A valine partway along a helix of PilA, a type IV pilus assembly protein from Burkholderiaceae, offers a small hydrophobic knob to the 72-residue minibinder followed here. All structures and binding effects below are computed, and only experiments could confirm them.

Target sequence: MAIVAVISAFAVPAYQDYLARSRVSEGLVLASMAQLAVTENASNGTAFEAGYEPPASTRNVESIEIDPASGQIAIAYQARVASPGSNVLVLVPSTADGASRGGLQVGVRQEGVLVWECFAAGKDRSQLDDDAPLPRVQPTLPGKLAPAECRG

Starting binder: QDFFNFDFFLDAEDLREDFEELRDLYERRFPGLPRAKRAFKEYLEDVYDFARENGDADDEFLEEVREAIAAQ

Backbone model:
């Protein structure tokens, strides 16, 4: 009993980090629906959000929105995961066609394979290509809460 | 800052409920979708790491999560 109390006191930072990371990962699972919608609509040259049914808010994930201009996805987390104003992760699609990477264009049929890049706060450059698209909505989720690929 | 605030401990008790709800949603909406499968496996690994580090997680929960990881 005393050992559990002492160990818990020393483990709180690691505990809090892992708990928050599991909840951030929930957002990435739920965002797969939005990614599927964008991928299919881009392939067909239709509106990126066509047919997309946003998931209901969960205790951890407030919303998952597709940006109609770019097909980028903003995941907003609930306050129990991240402070308001510091709670947004952004997924950015790009098409790989030889040496160049570009963003999606509304109404233009995309024939290349889409690659998705994740951005948390502080990731100011693409890890795919210097010319790859960057978030239109600023990611605000602290990098320490996000998977390694979302960090700068 | 107070690492032991009451809200933090309440959130930790909800982890099994978070896992069960997401697993059920995942199995209904995403079976076989490669991106969701990768994301769900990463989620499960995060949950497992938390449960193992905490030391309070019961063996049944740990085994349930481990089995879900193996199924991905």
């Amino acid at each position: 009993m005393a050992i559990v109390a002492v160990i818990s006191a020393f483990a709180v930072p690691a505990y809090q980090d892992y708990l928050a990371r599991s909840r951030v990962s929930e957002g990435l699972v739920l965002a797969s629906m939005a990614q599927l919608a964008v991928t299919e609509n881009a392939s067909n040259g239709t509106a990126f959000e066509a047919g997309y049914e946003p998931p209901a808010s969960t205790r951890n994930v407030e919303s998952i929105e597709i940006d109609p201009a770019s097909g980028q996805i903003a995941i907003a987390y609930q306050a129990r995961v991240a402070s308001p104003g510091s709670n947004v992760l952004v997924l950015v699609p790009s098409t790989a066609d030889g040496a160049s990477r570009g963003g999606l264009q509304v109404g233009v049929r995309q024939e290349g394979v889409l690659v998705w890049e994740c951005f948390a706060a502080g990731k100011d450059r693409s890890q795919l290509d210097d010319d790859a698209p960057l978030p239109r909505v600023q990611p605000t989720l602290p990098g320490k809460l996000a998977p390694a690929e979302c960090r700068g | 800052q107070d690492f032991f605030n009451f809200d933090f401990f309440l959130d930790a008790e909800d982890l099994r409920e978070d896992f069960e709800e997401l697993r059920d949603l995942y199995e209904r909406r995403f079976p076989g979708l490669p991106r969701a499968k990768r994301a769900f496996k990463e989620y499960l690994e995060d949950v497992y790491d938390f449960a193992r580090e905490n030391g309070d997680a019961d063996d049944e929960f740990l085994e349930e999560v481990r089995e879900a990881i193996a199924a991905q």

That valine is V29, and the starting binder meets it with L22 from helix 1 and A39 and F40 from helix 2. Further along, binder F50 rests against target Y15, Y18 and L19, while acidic residues on helix 1 pair with target arginines. Each design mutates the best binder so far, the incumbent.

## Design 1: L25Y

L25Y, in helix 1, scores far above the starting binder and becomes the incumbent. The leucine only grazes target L30, whereas the tyrosine packs against it, so the longer aromatic side chain probably closes a gap. Elsewhere, binder D18 trades a salt bridge with target R23 for one with R80.

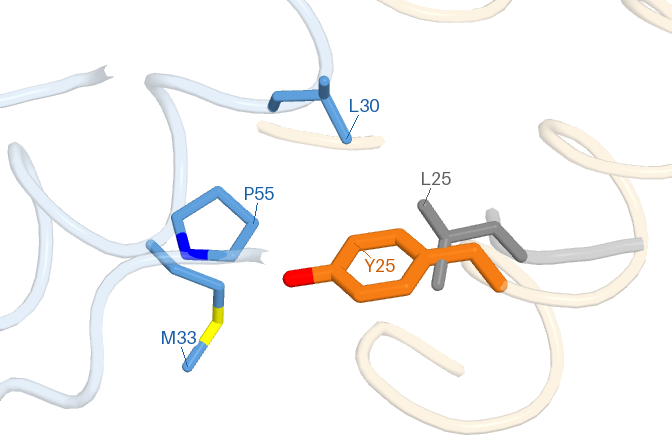
L25Y with the old side chain in gray, the new one in orange, and target L30, M33 and P55 in blue. The close-ups each come from a single predicted structure, whose polar contacts are dashed; the text follows the consensus of the predictions, so the two can differ.

## Design 2: F8A

F8A, early in helix 1, ranks lower than the incumbent. The phenylalanine has only marginal contact with target Q16; with alanine, the binder shifts and this position meets target Y15. The ring may help position the binder despite touching so little of PilA.

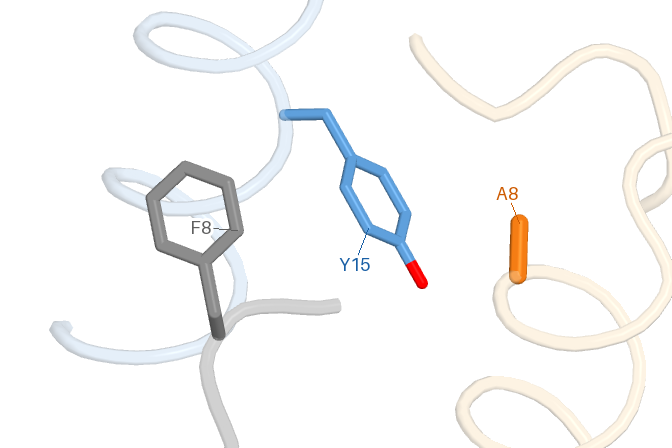
F8A beside target Y15, with the old binder laid onto the new pose.

## Design 3: L15I and A39L

Combining L15I in helix 1 with A39L in helix 2 gives a much poorer predicted binder. I15 settles against target L19, which the leucine only brushes, and L39 reaches target L28 as well as V29. But the pose moves, and binder D18 loses its salt bridge to target R80. Either mutation could be responsible.

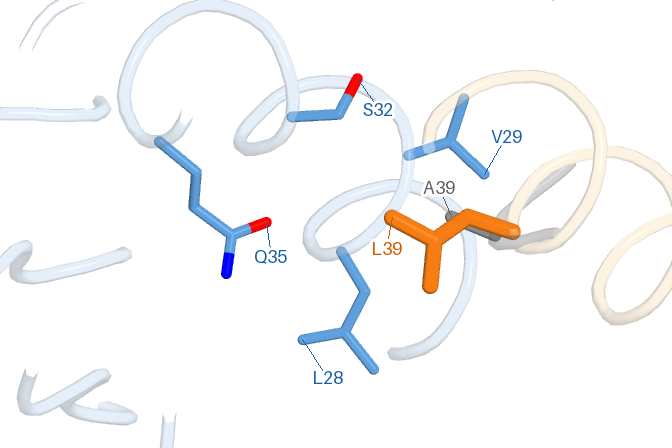
A39L among target L28, V29, S32 and Q35.

## Design 4: L33N

L33N, in the loop between the helices, comes out ahead in the prediction and is carried forward with Y25. The leucine lies against target L36, which the asparagine hardly reaches. Binder N54 picks up target Y15, while binder D46 loses its hydrogen bond to target S25. These contacts do not explain the gain, though a small polar residue may suit the loop.

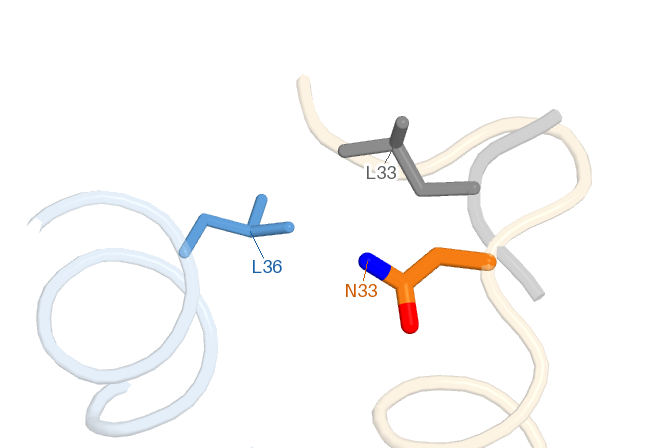
L33N next to target L36.

## Design 5: Y25H

Y25H underperforms the new incumbent in silico by a wide margin. Histidine still touches target L30, but the pose changes. Binder L10 loses its backbone hydrogen bond to target Q16 and its packing against L19 and A20. With leucine also trailing tyrosine here, the position seems to prefer a larger aromatic ring.

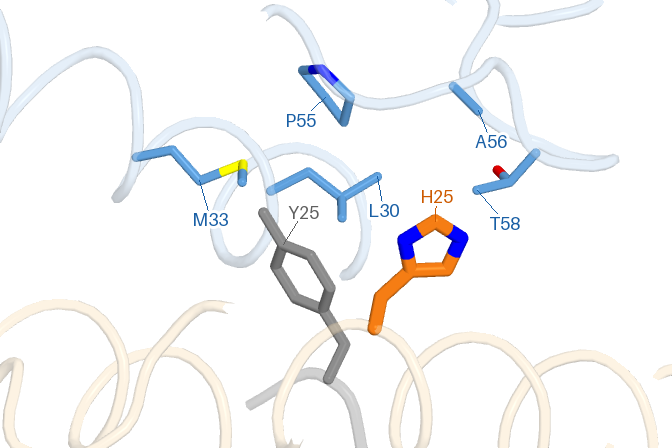
Y25H with target L30, M33, P55, A56 and T58.

## Design 6: D46E

Lengthening an acidic side chain in helix 2, D46E, scores below the incumbent. Aspartate lies against target R21 and S22, while glutamate keeps only S22, and binder L10 again loses its contacts. Since the charge is the same, the extra methylene probably makes for a less comfortable fit.

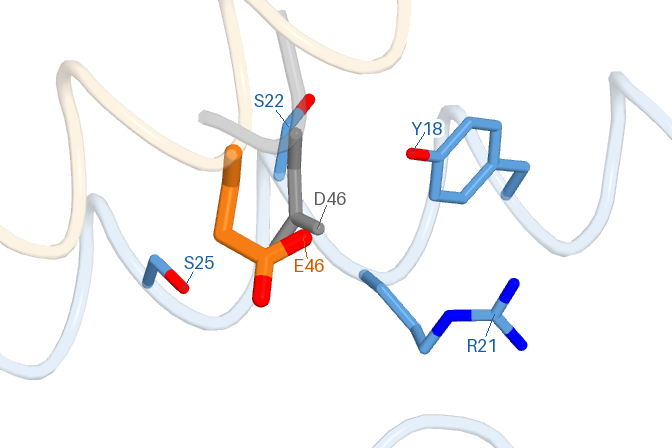
D46E near target Y18, R21, S22 and S25.

## Design 7: L22A

L22A, in helix 1, ranks far lower. The leucine spans target E26, V29 and L30 at the heart of the site, and without it the binder cannot be placed reliably. Alanine's lone methyl group is presumably too short to cover that surface.

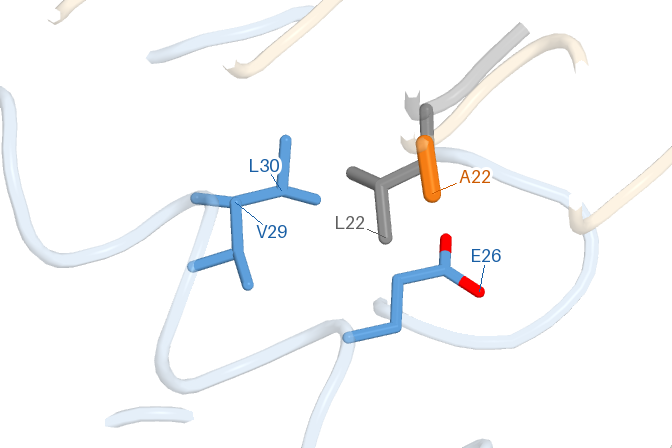
L22A laid onto the earlier design's pose, facing target E26, V29 and L30.

## Design 8: R35F

With R35F near the start of helix 2, the binder comes out behind in the prediction. Phenylalanine keeps the arginine's contacts with target Q35 and W116 and adds S32 and L36, yet binder L10 comes away from the target. Extra packing at one end of the interface may be paid for at the other.

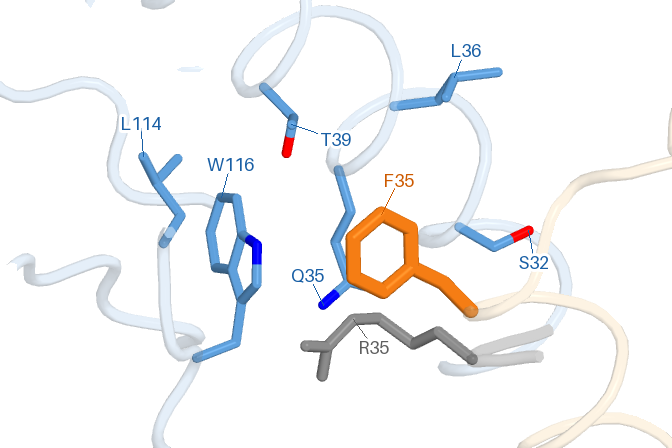
R35F among target S32, Q35, L36, T39, L114 and W116.

## Design 9: F50Q

F50Q, in helix 2, makes a far poorer predicted binder. Phenylalanine nestles among target Y15, Y18 and L19, whereas the glutamine variant has no dependable modelled position. A flexible polar amide is likely a poor substitute for a flat ring on this aromatic, oily patch.

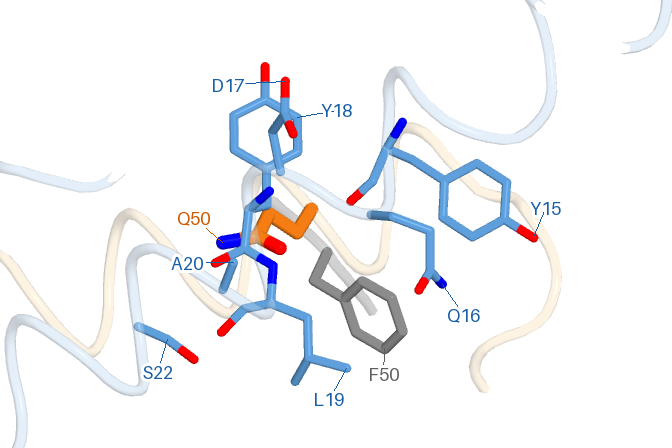
F50Q laid onto the earlier design's pose, with target residues including Y15, Y18 and L19.

## Design 10: E17F

E17F, in helix 1, scores far below the incumbent. The glutamate lies along target R59 and forms a salt bridge with it; with phenylalanine, the binder's placement becomes uncertain. Aromatic rings can stack on arginine, but here the opposite charge appears to matter more.

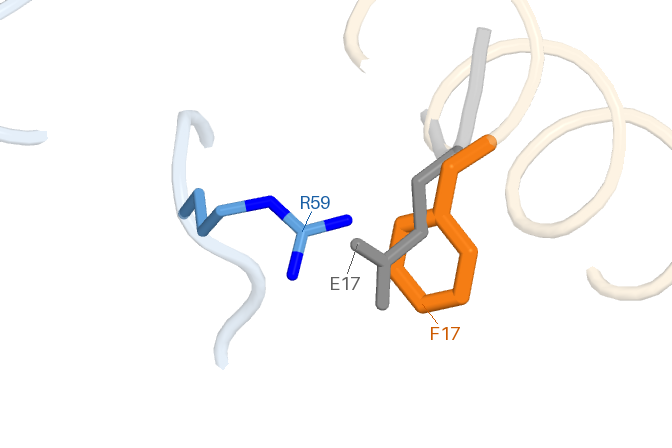
E17F laid onto the earlier design's pose, beside target R59.

## Design 11: F50L

F50L keeps position 50 hydrophobic and underperforms heavily in silico. Leucine reaches the same target residues, Y15, Y18 and L19, but the binder shifts and its L10 contacts disappear. Taken with F50Q, this suggests that the patch needs the size or flat shape of the ring as well as its hydrophobicity.

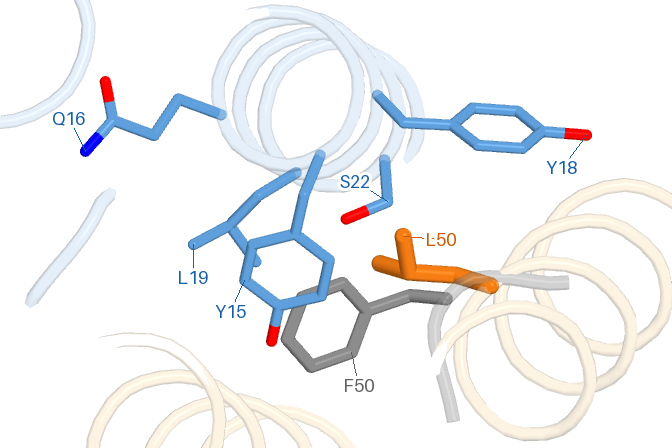
F50L with target Y15, Q16, Y18, L19 and S22.

## Design 12: L15F

L15F, in helix 1, ranks much lower. The leucine only skims target L19, yet phenylalanine leaves no convincing model of the complex. So light a contact cannot readily explain the drop; perhaps the ring disturbs packing between the binder's own helices.

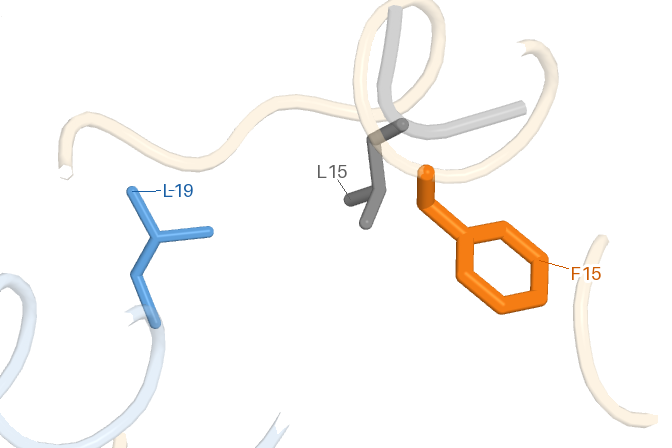
L15F near target L19.

## Design 13: F40Y

Adding a hydroxyl in helix 2 through F40Y puts the design far behind in the prediction. Both rings touch target V29. Binder D46 regains its hydrogen bond to target S25, but binder L10 loses its hold. The hydroxyl may be landing in nonpolar surroundings without a hydrogen-bond partner.

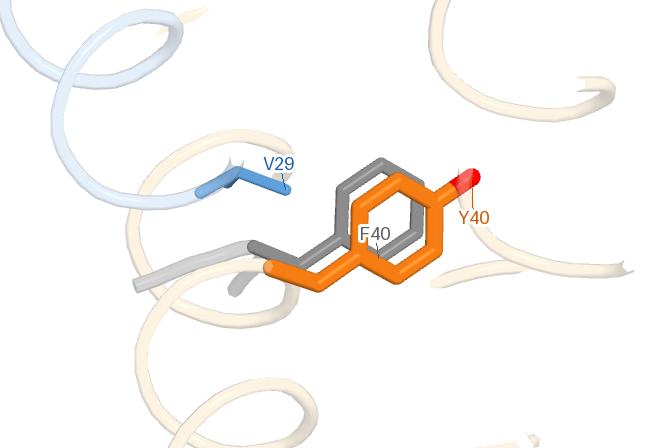
F40Y against target V29.

## Design 14: F40W and N54E

F40W and N54E, both in helix 2, together score far below the incumbent. Tryptophan stays on target V29, while E54 gives up the asparagine's contact with target Y15 and finds no steady replacement. Binder L10 detaches too. A tight space at position 40 would fit both this result and F40Y, but N54E may share the blame.

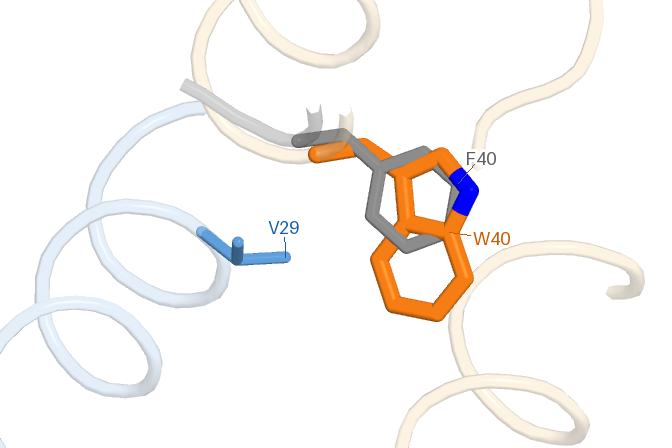
F40W against target V29.

## Design 15: L22I and R29L

The helix 1 pair L22I and R29L yields a much poorer predicted binder. In the incumbent, L22 covers target E26, V29 and L30, and R29 leans on target M33; the variant cannot be positioned with confidence. Isoleucine's branch near the backbone might fit badly, though its effect cannot be separated from losing the arginine.

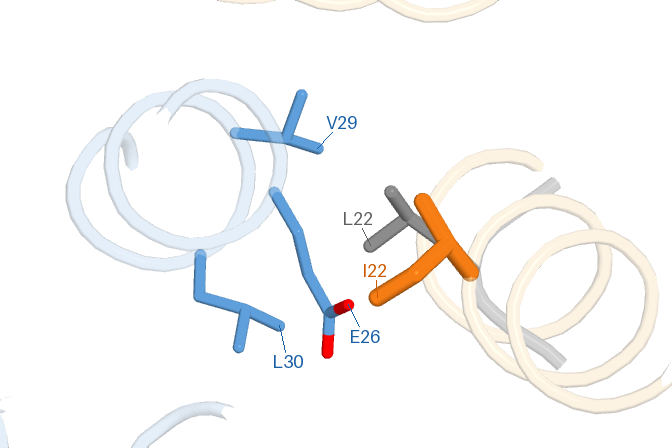
L22I facing target E26, V29 and L30.

## Design 16: L15N and D46P

L15N in helix 1 and D46P in helix 2 rank far lower together. The original leucine grazes target L19 and the aspartate meets target R21 and S22, but no trustworthy pose emerges for their replacements. Either could harm the fold: asparagine puts a polar group in a hydrophobic position, and proline interrupts a helix's backbone hydrogen bonds.

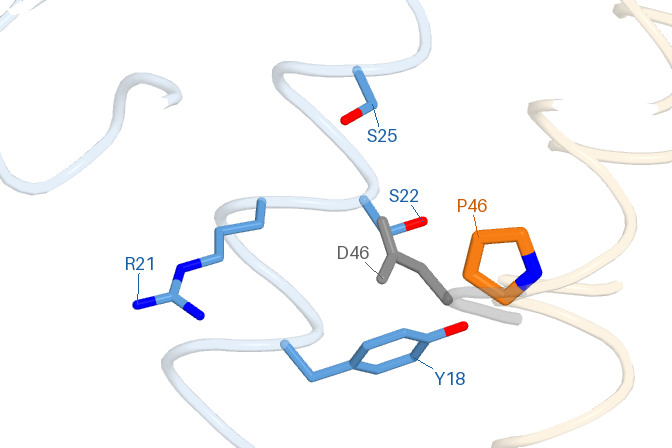
D46P near target Y18, R21, S22 and S25.

## Design 17: F30L and D49Q

F30L in the loop and D49Q in helix 2 together outperform the incumbent in silico, and both are kept. Position 30 retains target S32 and M33 while exchanging L36 for V29, and Q49 touches target Y18 just as the aspartate does. Binder Y25 now reaches target M33, and binder A36 gains a backbone hydrogen bond to target S32, although binder D46 leaves target R21. The smaller leucine may let the loop settle closer, but removing the charge at 49 could also contribute.

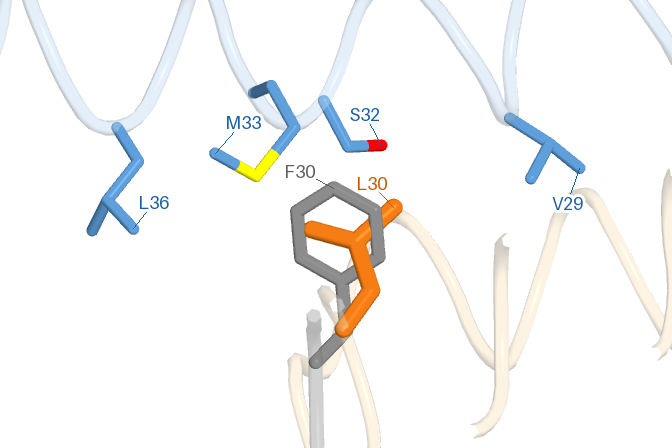
F30L among target V29, S32, M33 and L36.

## What PilA wants from a binder

Design 17 is the best overall. It carries L25Y, F30L, L33N and D49Q, ranks far higher than the starting binder, and has a confidently predicted interface.

Final binder: QDFFNFDFFLDAEDLREDFEELRDYYERRLPGNPRAKRAFKEYLEDVYQFARENGDADDEFLEEVREAIAAQ

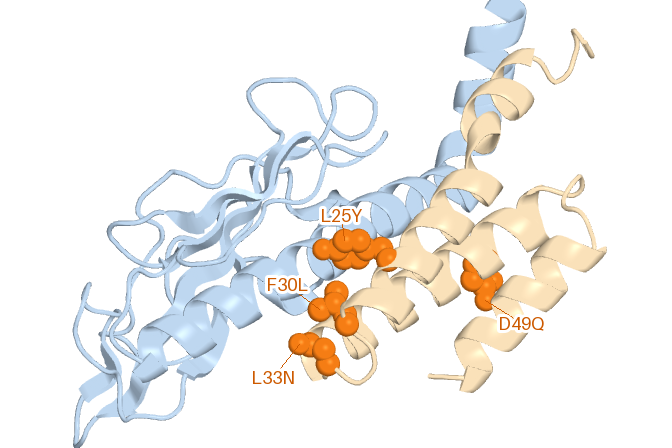
The final complex, with the target in pale blue, the binder in pale orange and the side chains that differ from the start as orange spheres.

The predictions favor closely fitted hydrophobic cover over target V29, L30 and M33, with leucine at binder position 22, tyrosine at 25 and phenylalanine at 40. The patch around target Y15 and L19 does best with phenylalanine at 50. Alongside these, the acidic binder residues D14, E17, D18 and E21 face target R59 and R80, although only E17 is tested by mutation.

Around the edges, the predictions prefer asparagine to leucine at binder position 33, arginine to phenylalanine at 35, and aspartate to glutamate at 46. L30 and Q49 are supported only as a pair. Binder F8 and L15 are worth keeping despite their light contact with the target.

The changes to avoid are shrinking binder L22, Y25 or F50, swapping the charge at 17 for a ring, and enlarging L15 or F40. Added contact is no guarantee either, since a side chain can touch more of PilA while the design as a whole becomes a poorer predicted binder.